# A nanobody against a PqqD family protein

The target was a PqqD family protein from Parvularculaceae.

Target sequence: MYVVPDRVVAAPVPEGVAILNTQTNRYYTLNSVGEYIWRGLCDGQTSDVIIAGLAETYDVEASRAEADLSALLSQLENAGLIAQSNEPA

Starting nanobody, numbered sequentially along the chain: QVQLQESGGGLVQAGGSLRLSCAASGSTSSLFYMGWYRQAPGKEREFVAGIDRYGVTNYADSVKGRFTISRDNDTVYLQMNSLKPEDTAVYYCAASDSNLFVEEPDYDYWGQGTQVTVSS

A model of the two together, with the target as the first chain:
């Protein structure tokens, strides 16, 4: 699954969270529900746990939460803010 | 491709109310986030309110308690109550396919703006 590398640091801001990739020296902003997802990733939650939490917290269908999570994970990986784990279950 | 069209601006006395609308058309299923910005003459554009597809809202401190953002299908509304002269500005609707931004939020789509004037 995904992990947040040690080279990535984040700080809360009023609109969400600001995230710095210290390797590239570039920062990013996550607004709205993206912070909820980010917190789950930092806590080591699996995608299933994050999806269930989104559906319960925001009263949305699990299929929508899954699609939005998948899209955000792709964006975060492209920015170098998360990496896939190489360890199987 | 998404097009945004604002309406509902106008002249109102202090203490009054206005309701702005922003209708999105085109490939709206890709939109994740919609919001309102405003710019008064001689000032920088500032964030007012935003709402995502989950219904999560946020507001600038200067409008909390007075403004309410809501969404109905492809239309987003900004209900502005207890208006003050300092709320006078051009209000812009903005939207993005994503909630991850490089540095500051930089929305993909913008409306042309609607003037709100609050007289004292």
């Amino acid at each position: 699954m995904y992990v947040v590398p040690d080279r990535v640091v984040a700080a809360p801001v009023p609109e969400g969270v600001a995230i710095l990739n210290t390797q590239t020296n570039r920062y990013y902003t996550l607004n709205s529900v993206g912070e909820y997802i980010w917190r789950g990733l930092c806590d080591g939650q699996t995608s299933d746990v994050i999806i269930a939490g989104l559906a319960e917290t925001y009263d949305v269908e699990a299929s929508r939460a899954e699609a939005d999570l998948s899209a955000l994970l792709s964006q975060l990986e492209n920015a170098g803010l998360i990496a896939q784990s190489n360890e199987p279950a | 491709q998404v097009q945004l069209q604002e309406s509902g601006g106008g002249l109102v006395q202090a203490g009054g109310s206005l309701r702005l609308s922003c209708a999105a058309s085109g490939s709206t299923s890709s939109l994740f986030y919609m919001g309102w910005y405003r710019q008064a003459p001689g000032k920088e554009r500032e964030f007012v309110a935003g709402i995502d597809r989950y219904g999560v809202t946020n507001y600038a401190d200067s409008v909390k308690g007075r403004f309410t953002i809501s969404r109905d299908n492809d239309t987003v509304y900004l209900q502005m109550n207890s208006l003050k002269p300092e709320d006078t500005a051009v209000y812009y609707c903005a939207a993005s396919d994503s909630n991850l931004f490089v540095e500051e939020p930089d929305y993909d789509y913008w409306g042309q703006g609607t003037q709100v004037t609050v007289s004292s």

All structures and binding outcomes here were computed, and none was measured in a laboratory.

## The CDR loops against the target's helices and strand

The first variant carried F32N+N99E. Of the two, the starting design and this variant, the better predicted binder was the starting design. Binder F32, in CDR1, had packed against target V33 and D68, while N99, in CDR3, had hydrogen-bonded to target N31 and S32. The variant had no reliable pose, but losing an aromatic ring and adding charge could both have hurt.

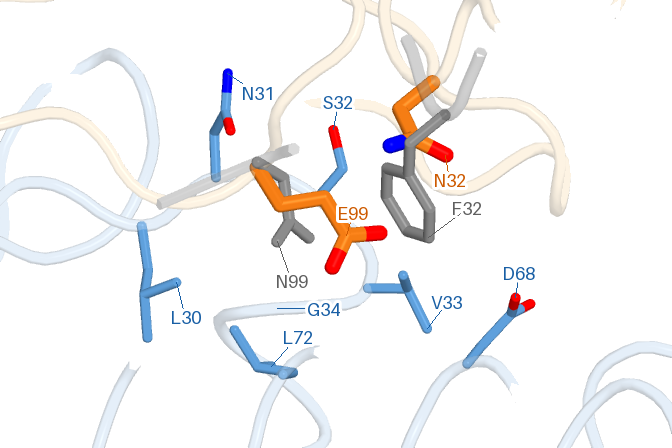
F32N+N99E near target N31, S32, V33 and D68, with old side chains gray, new ones orange and target residues blue. Only one of the repeated predictions is pictured each time, with dashes for its possible hydrogen bonds; the text counts only contacts that most of the models share.

With Y54R+V102I, the nanobody was expected to bind far worse. In CDR2, Y54 had rested against target V33, Y58, V60 and D68 and hydrogen-bonded to D68. In CDR3, V102 had touched target Y28. No dependable placement emerged. Isoleucine was the milder change, so suspicion fell on arginine, a poor substitute for a ring among largely nonpolar neighbors.

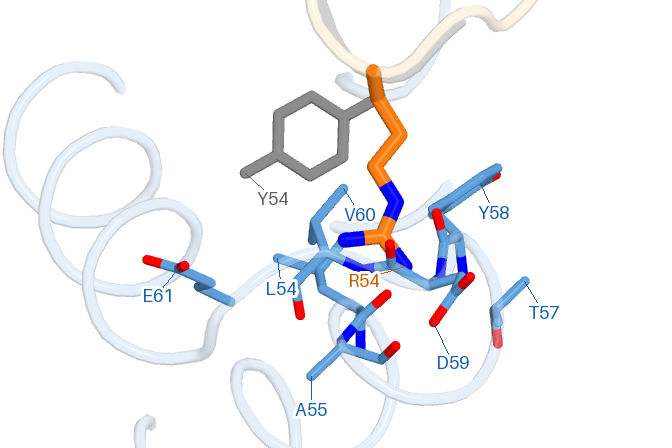
Y54R near target L54, Y58 and V60.

Under D52F+E103D, the predicted interaction suffered. Binder D52, in CDR2, had hydrogen-bonded to target S32 and the backbone of V33, bonds that phenylalanine's side chain could not make. In CDR3, E103 had packed on target Y27 and bonded through its backbone to that strand. The new contacts were uncertain, leaving the blame unassigned.

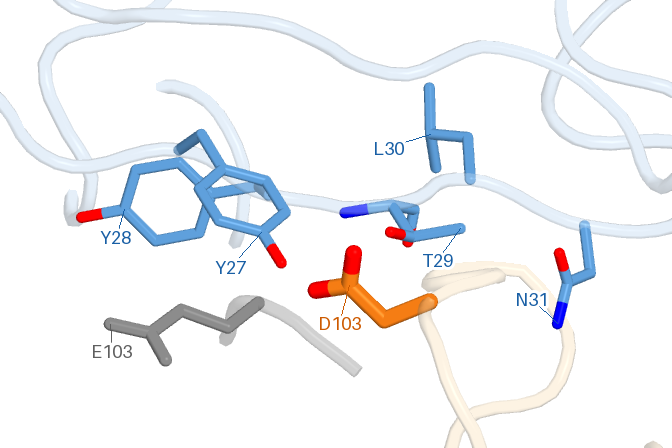
E103D beside target Y27, Y28 and T29.

Y33K+S98I made modelled binding weaker. Binder Y33, in CDR1, had leaned on target S32, and S98, in CDR3, had hydrogen-bonded to target Q75. The swaps removed a ring and a small polar side chain together, and without a trustworthy pose their effects could not be separated.

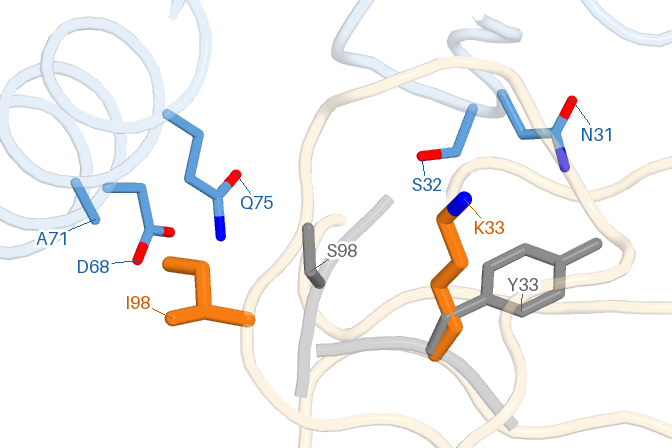
Y33K+S98I near target N31, S32 and Q75.

What D52A+E103M did to predicted binding was weaken it greatly. Alanine gave up the polar group that had reached target S32 and V33, while methionine removed a charge beside target Y27. The complex was poorly defined, so either loss might have mattered. The starting design remained the running best.

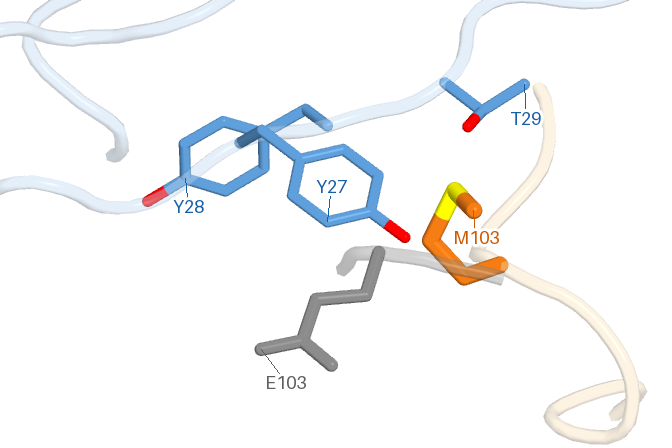
E103M beside target Y27, Y28 and T29.

## CDR3 and the target helix from D68 to Q75

Of the two, the running best and the N99I+E104Y variant, the variant was predicted to bind far better. Binder N99 had engaged target N31 and S32, whereas I99 packed against D68 and L72 on a target helix and bonded through its backbone to Q75. Binder E104 had only grazed target Y27, and Y104 found no consistent partner.

Nearby, binder L100 gained a backbone bond to target Q75, and R53 packed against target R64. Binder D52 traded target S32 and V33 for a hydrogen bond to N31, and V56 also left S32. Nonpolar packing on target L72 plausibly drove the gain, although neither swap was tested alone. Both were carried forward.

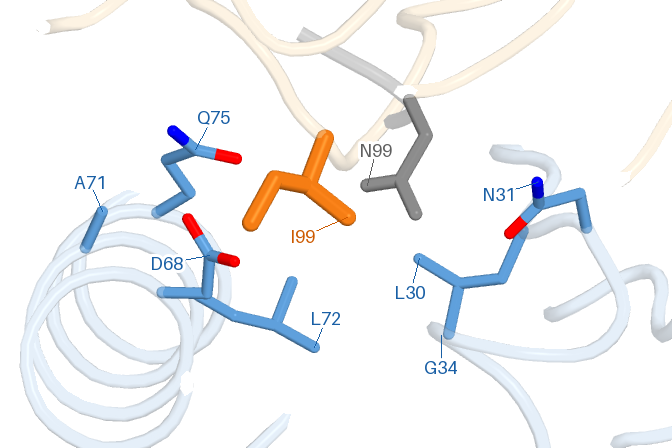
N99I among target N31, D68, L72 and Q75.

## CDR1 and CDR2 around target V33 and D68

With Y54V+D97N, the nanobody was expected to bind far worse than the new running best. Binder Y54 had by then also reached target L54, while D97, in CDR3, only brushed target Q75. No clear pose survived. Valine was probably too short to span the tyrosine's site, and it offered target D68 no side-chain hydrogen bond.

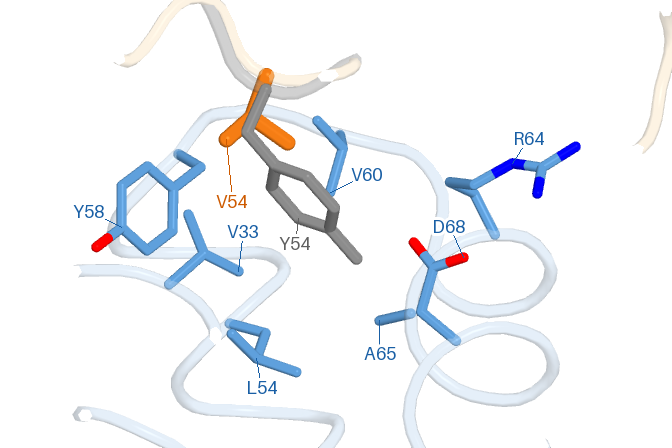
Y54V near target V33, L54, Y58, V60 and D68.

The modelled interaction suffered badly under Y33N+Y54R. Binder Y33 had been packing against and hydrogen-bonding to target N31, and the shorter asparagine may not have reached it. The variant could not be placed reliably. As before, arginine's possible attraction to target D68 did not appear to make up for the changes.

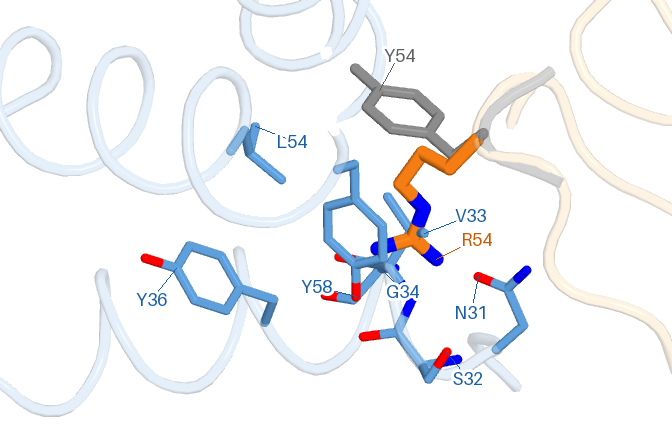
Y54R with target V33, L54 and Y58.

R53W+Y54L made predicted binding far weaker. Binder R53, in CDR2, had packed against target R64 despite their like charges. Tryptophan removed that repulsion but added bulk, while leucine kept position 54 hydrophobic without a ring or hydroxyl. The pose was unresolved, and any benefit of removing the charge stayed hidden.

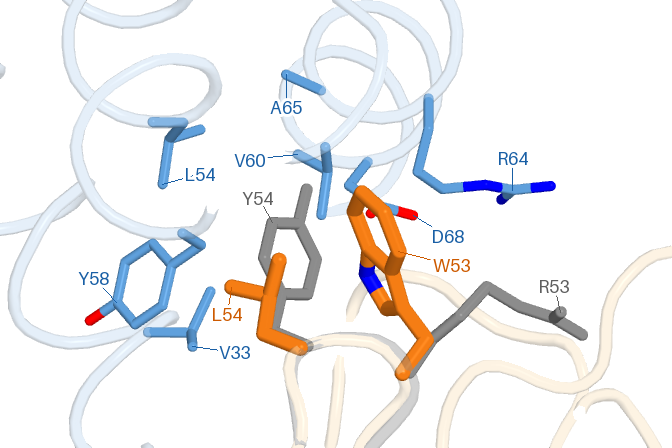
R53W+Y54L near target V33, Y58, R64 and D68.

What F32L+Y33W did to computed binding was weaken it sharply. These CDR1 positions had covered target V33 and D68 through F32, and target N31 through Y33. One side chain shrank as its neighbor grew, which may have spoiled the fit, but the new contacts were too uncertain to tell.

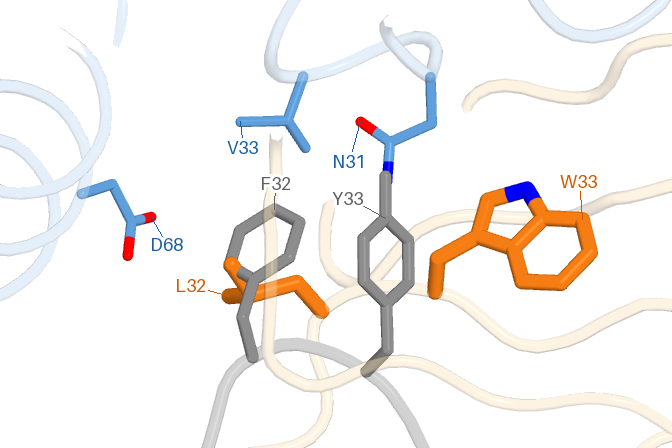
F32L+Y33W near target N31, V33 and D68.

Between the running best and the Y54F+Y59T variant, predictions favored the running best by a wide margin. Phenylalanine kept the ring at position 54 but lacked the hydroxyl to bond with target D68. Binder Y59, in CDR2, had made no lasting target contact. This pointed to the hydroxyl, although no firm pose was obtained and Y59 might have supported the loop.

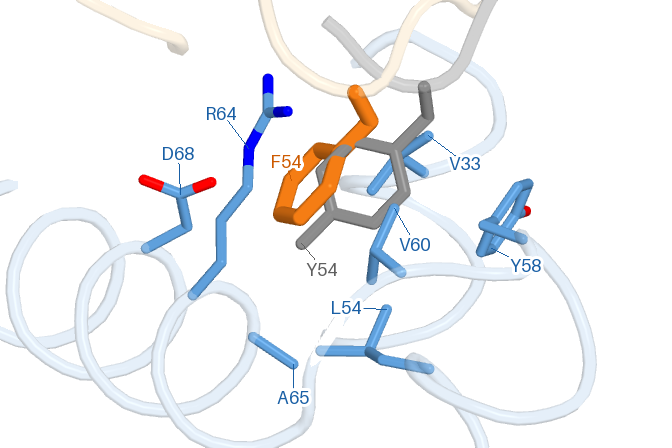
Y54F near target V33, Y58, V60 and D68.

## CDR3 beside target Y28 and Q75

With S98L+V102P, the nanobody was predicted to bind better. Binder L98, like the serine before it, only skimmed target Q75, and P102 packed on target Y28 as valine had. Binder V56 lost its contact with target Y58. These contacts did not explain the gain, though proline may have stiffened CDR3 in a useful shape. Both swaps joined the running best.

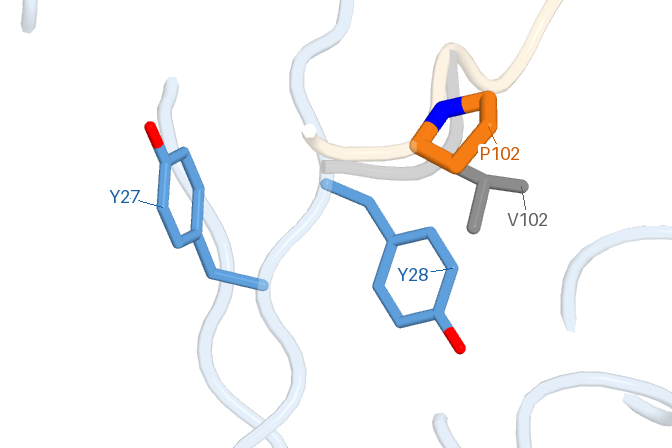
V102P beside target Y27 and Y28.

The modelled interaction benefited from S96T+D97G. Neither serine nor threonine at CDR3 position 96 touched the target consistently. Binder D97 had hardly met target Q75, but G97 formed a backbone hydrogen bond to it. Glycine's conformational freedom may have allowed that approach, though the threonine could also have helped. Both swaps were kept.

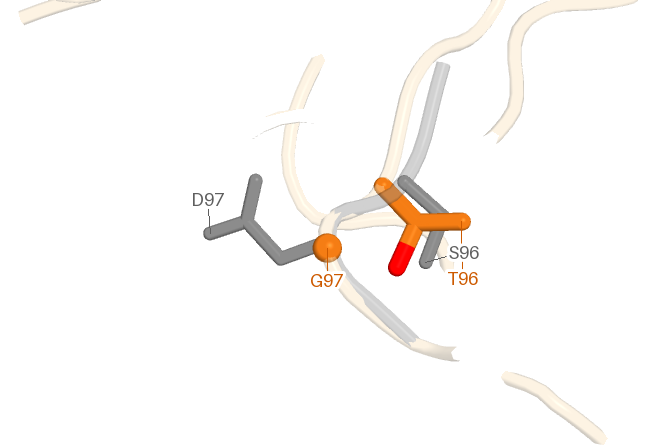
S96T+D97G, with no target residue close enough to be drawn.

F32L+L100Y made predicted binding far weaker. Binder L100, in CDR3, had nestled among target Y28, L30, Q75, L76 and L81, a mostly hydrophobic site that may have been too tight for tyrosine. The variant had no credible pose, and it also lost the F32 ring against target V33, so crowding was only one possible cause.

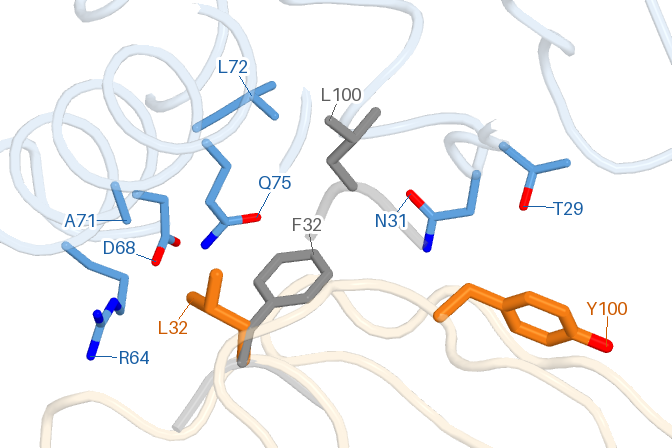
F32L+L100Y near target N31, D68, L72 and Q75.

What L100I+F101L did to predicted binding was leave it about the same. Binder I100 kept target Y28, L30 and Q75, and exchanged L76 and L81 for L72. Binder Y33 regained contact with target N31. L101 preserved the backbone hydrogen bond from F101 to target T29, which probably explained why a different side chain was tolerated. The running best stayed unchanged.

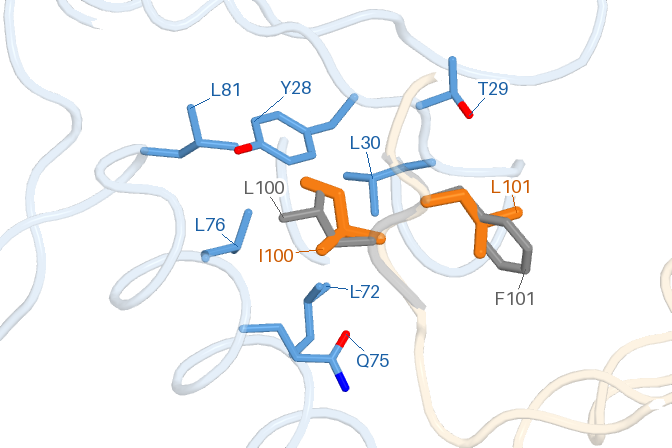
L100I+F101L near target Y28, T29, L30, L72 and L76.

## CDR2 and CDR3 around target N31 and D68

Of the running best and the D52W+Y54I variant, the running best was by far the better predicted binder. Binder D52 had hydrogen-bonded to target N31, and Y54 to target D68. Bulky tryptophan and nonpolar isoleucine were unlikely to preserve those bonds, although the model gave no secure arrangement to inspect.

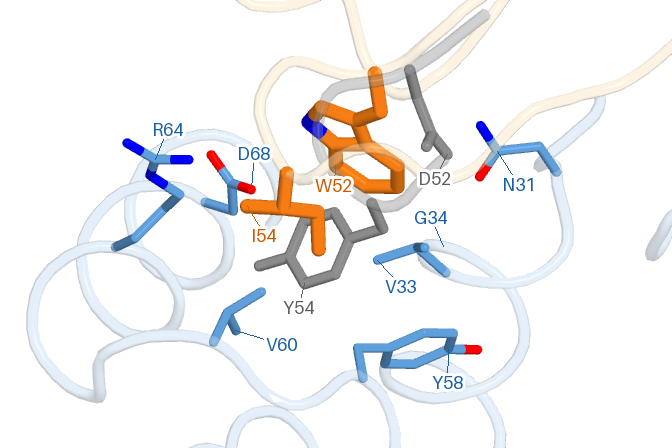
D52W+Y54I near target N31, V33, Y58 and D68.

With I99F+P102K, the nanobody was expected to bind far worse. Binder I99 had fitted against target D68 and L72, and P102 against target Y28. The variant's placement was unclear. Phenylalanine might have crowded the helix, or lysine might have loosened the loop beside the target strand.

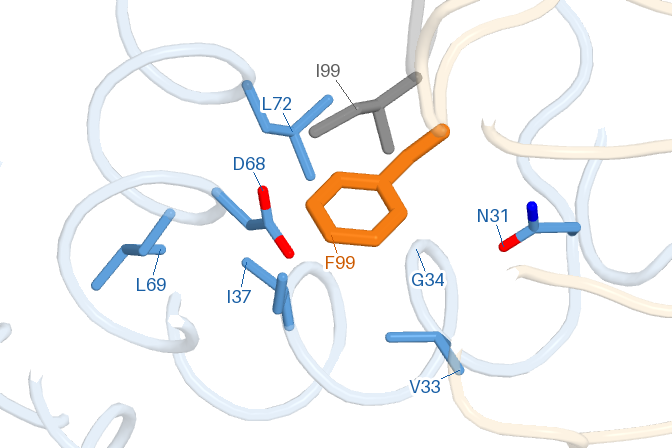
I99F among target N31, V33, D68 and L72.

Under Y54K+I99R, the computed interaction suffered greatly. Both original residues had touched target D68, but Y54 had also packed on target V33, Y58 and V60, and I99 on target L72. No convincing pose remained. Long, positive side chains seemed ill suited to these partly nonpolar sites, despite the nearby acid.

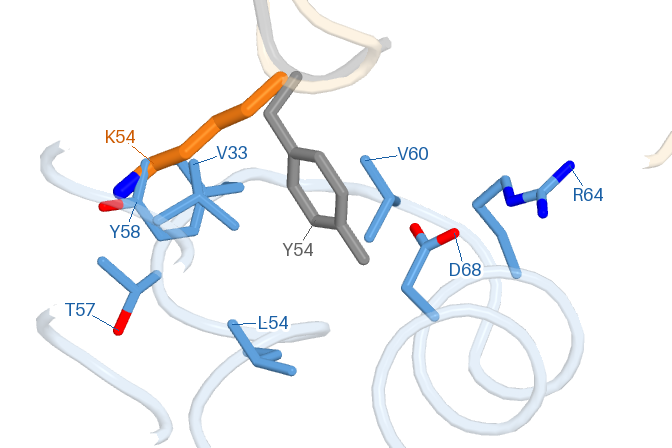
Y54K near target V33, Y58, V60 and D68.

## What the target wants from a binder

The overall best design carried S96T+D97G+S98L+N99I+V102P+E104Y, all in CDR3. It was predicted to bind far better than the starting design, with a confidently modelled interface.

Final sequence: QVQLQESGGGLVQAGGSLRLSCAASGSTSSLFYMGWYRQAPGKEREFVAGIDRYGVTNYADSVKGRFTISRDNDTVYLQMNSLKPEDTAVYYCAATGLILFPEYPDYDYWGQGTQVTVSS

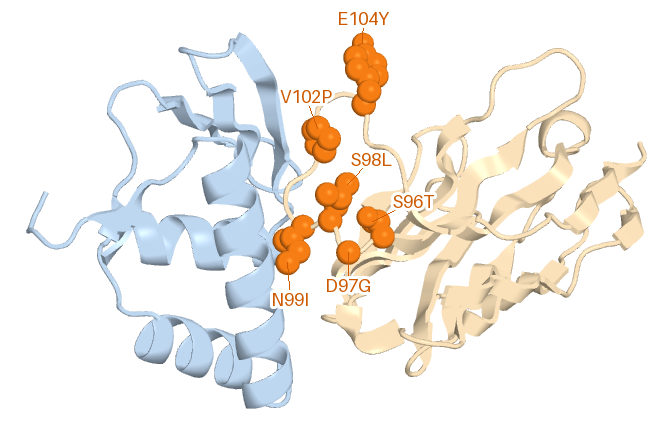
The whole final complex, with the target pale blue, the binder pale orange and side chains that differ from the start as orange spheres.

Because swaps always came in pairs, preferences at single positions remained inferences. In CDR3, the predictions favored medium-sized aliphatic side chains: isoleucine at 99 against target L72, and leucine or isoleucine at 100 against target Y28 and L30. They also favored a loop whose backbone could bond to target Q75 from positions 97, 99 and 100, and to the target strand at T29 and Y27 from positions 101 and 103. The best predicted loop had glycine at 97 and proline at 102, while 101 accepted phenylalanine or leucine.

In the other loops, the predictions favored keeping Y54, with its ring against target V33, Y58 and V60 and its hydrogen bond to D68. Every variant that replaced it was predicted to bind far worse. They likewise favored F32 against target V33 and D68, and the small, polar D52 beside target N31, and gave no reason to replace Y33. The changes they suggested avoiding were any substitution of Y54, smaller side chains at 32, nonpolar ones at 52, charge at 99, and aromatic bulk at 99 or 100.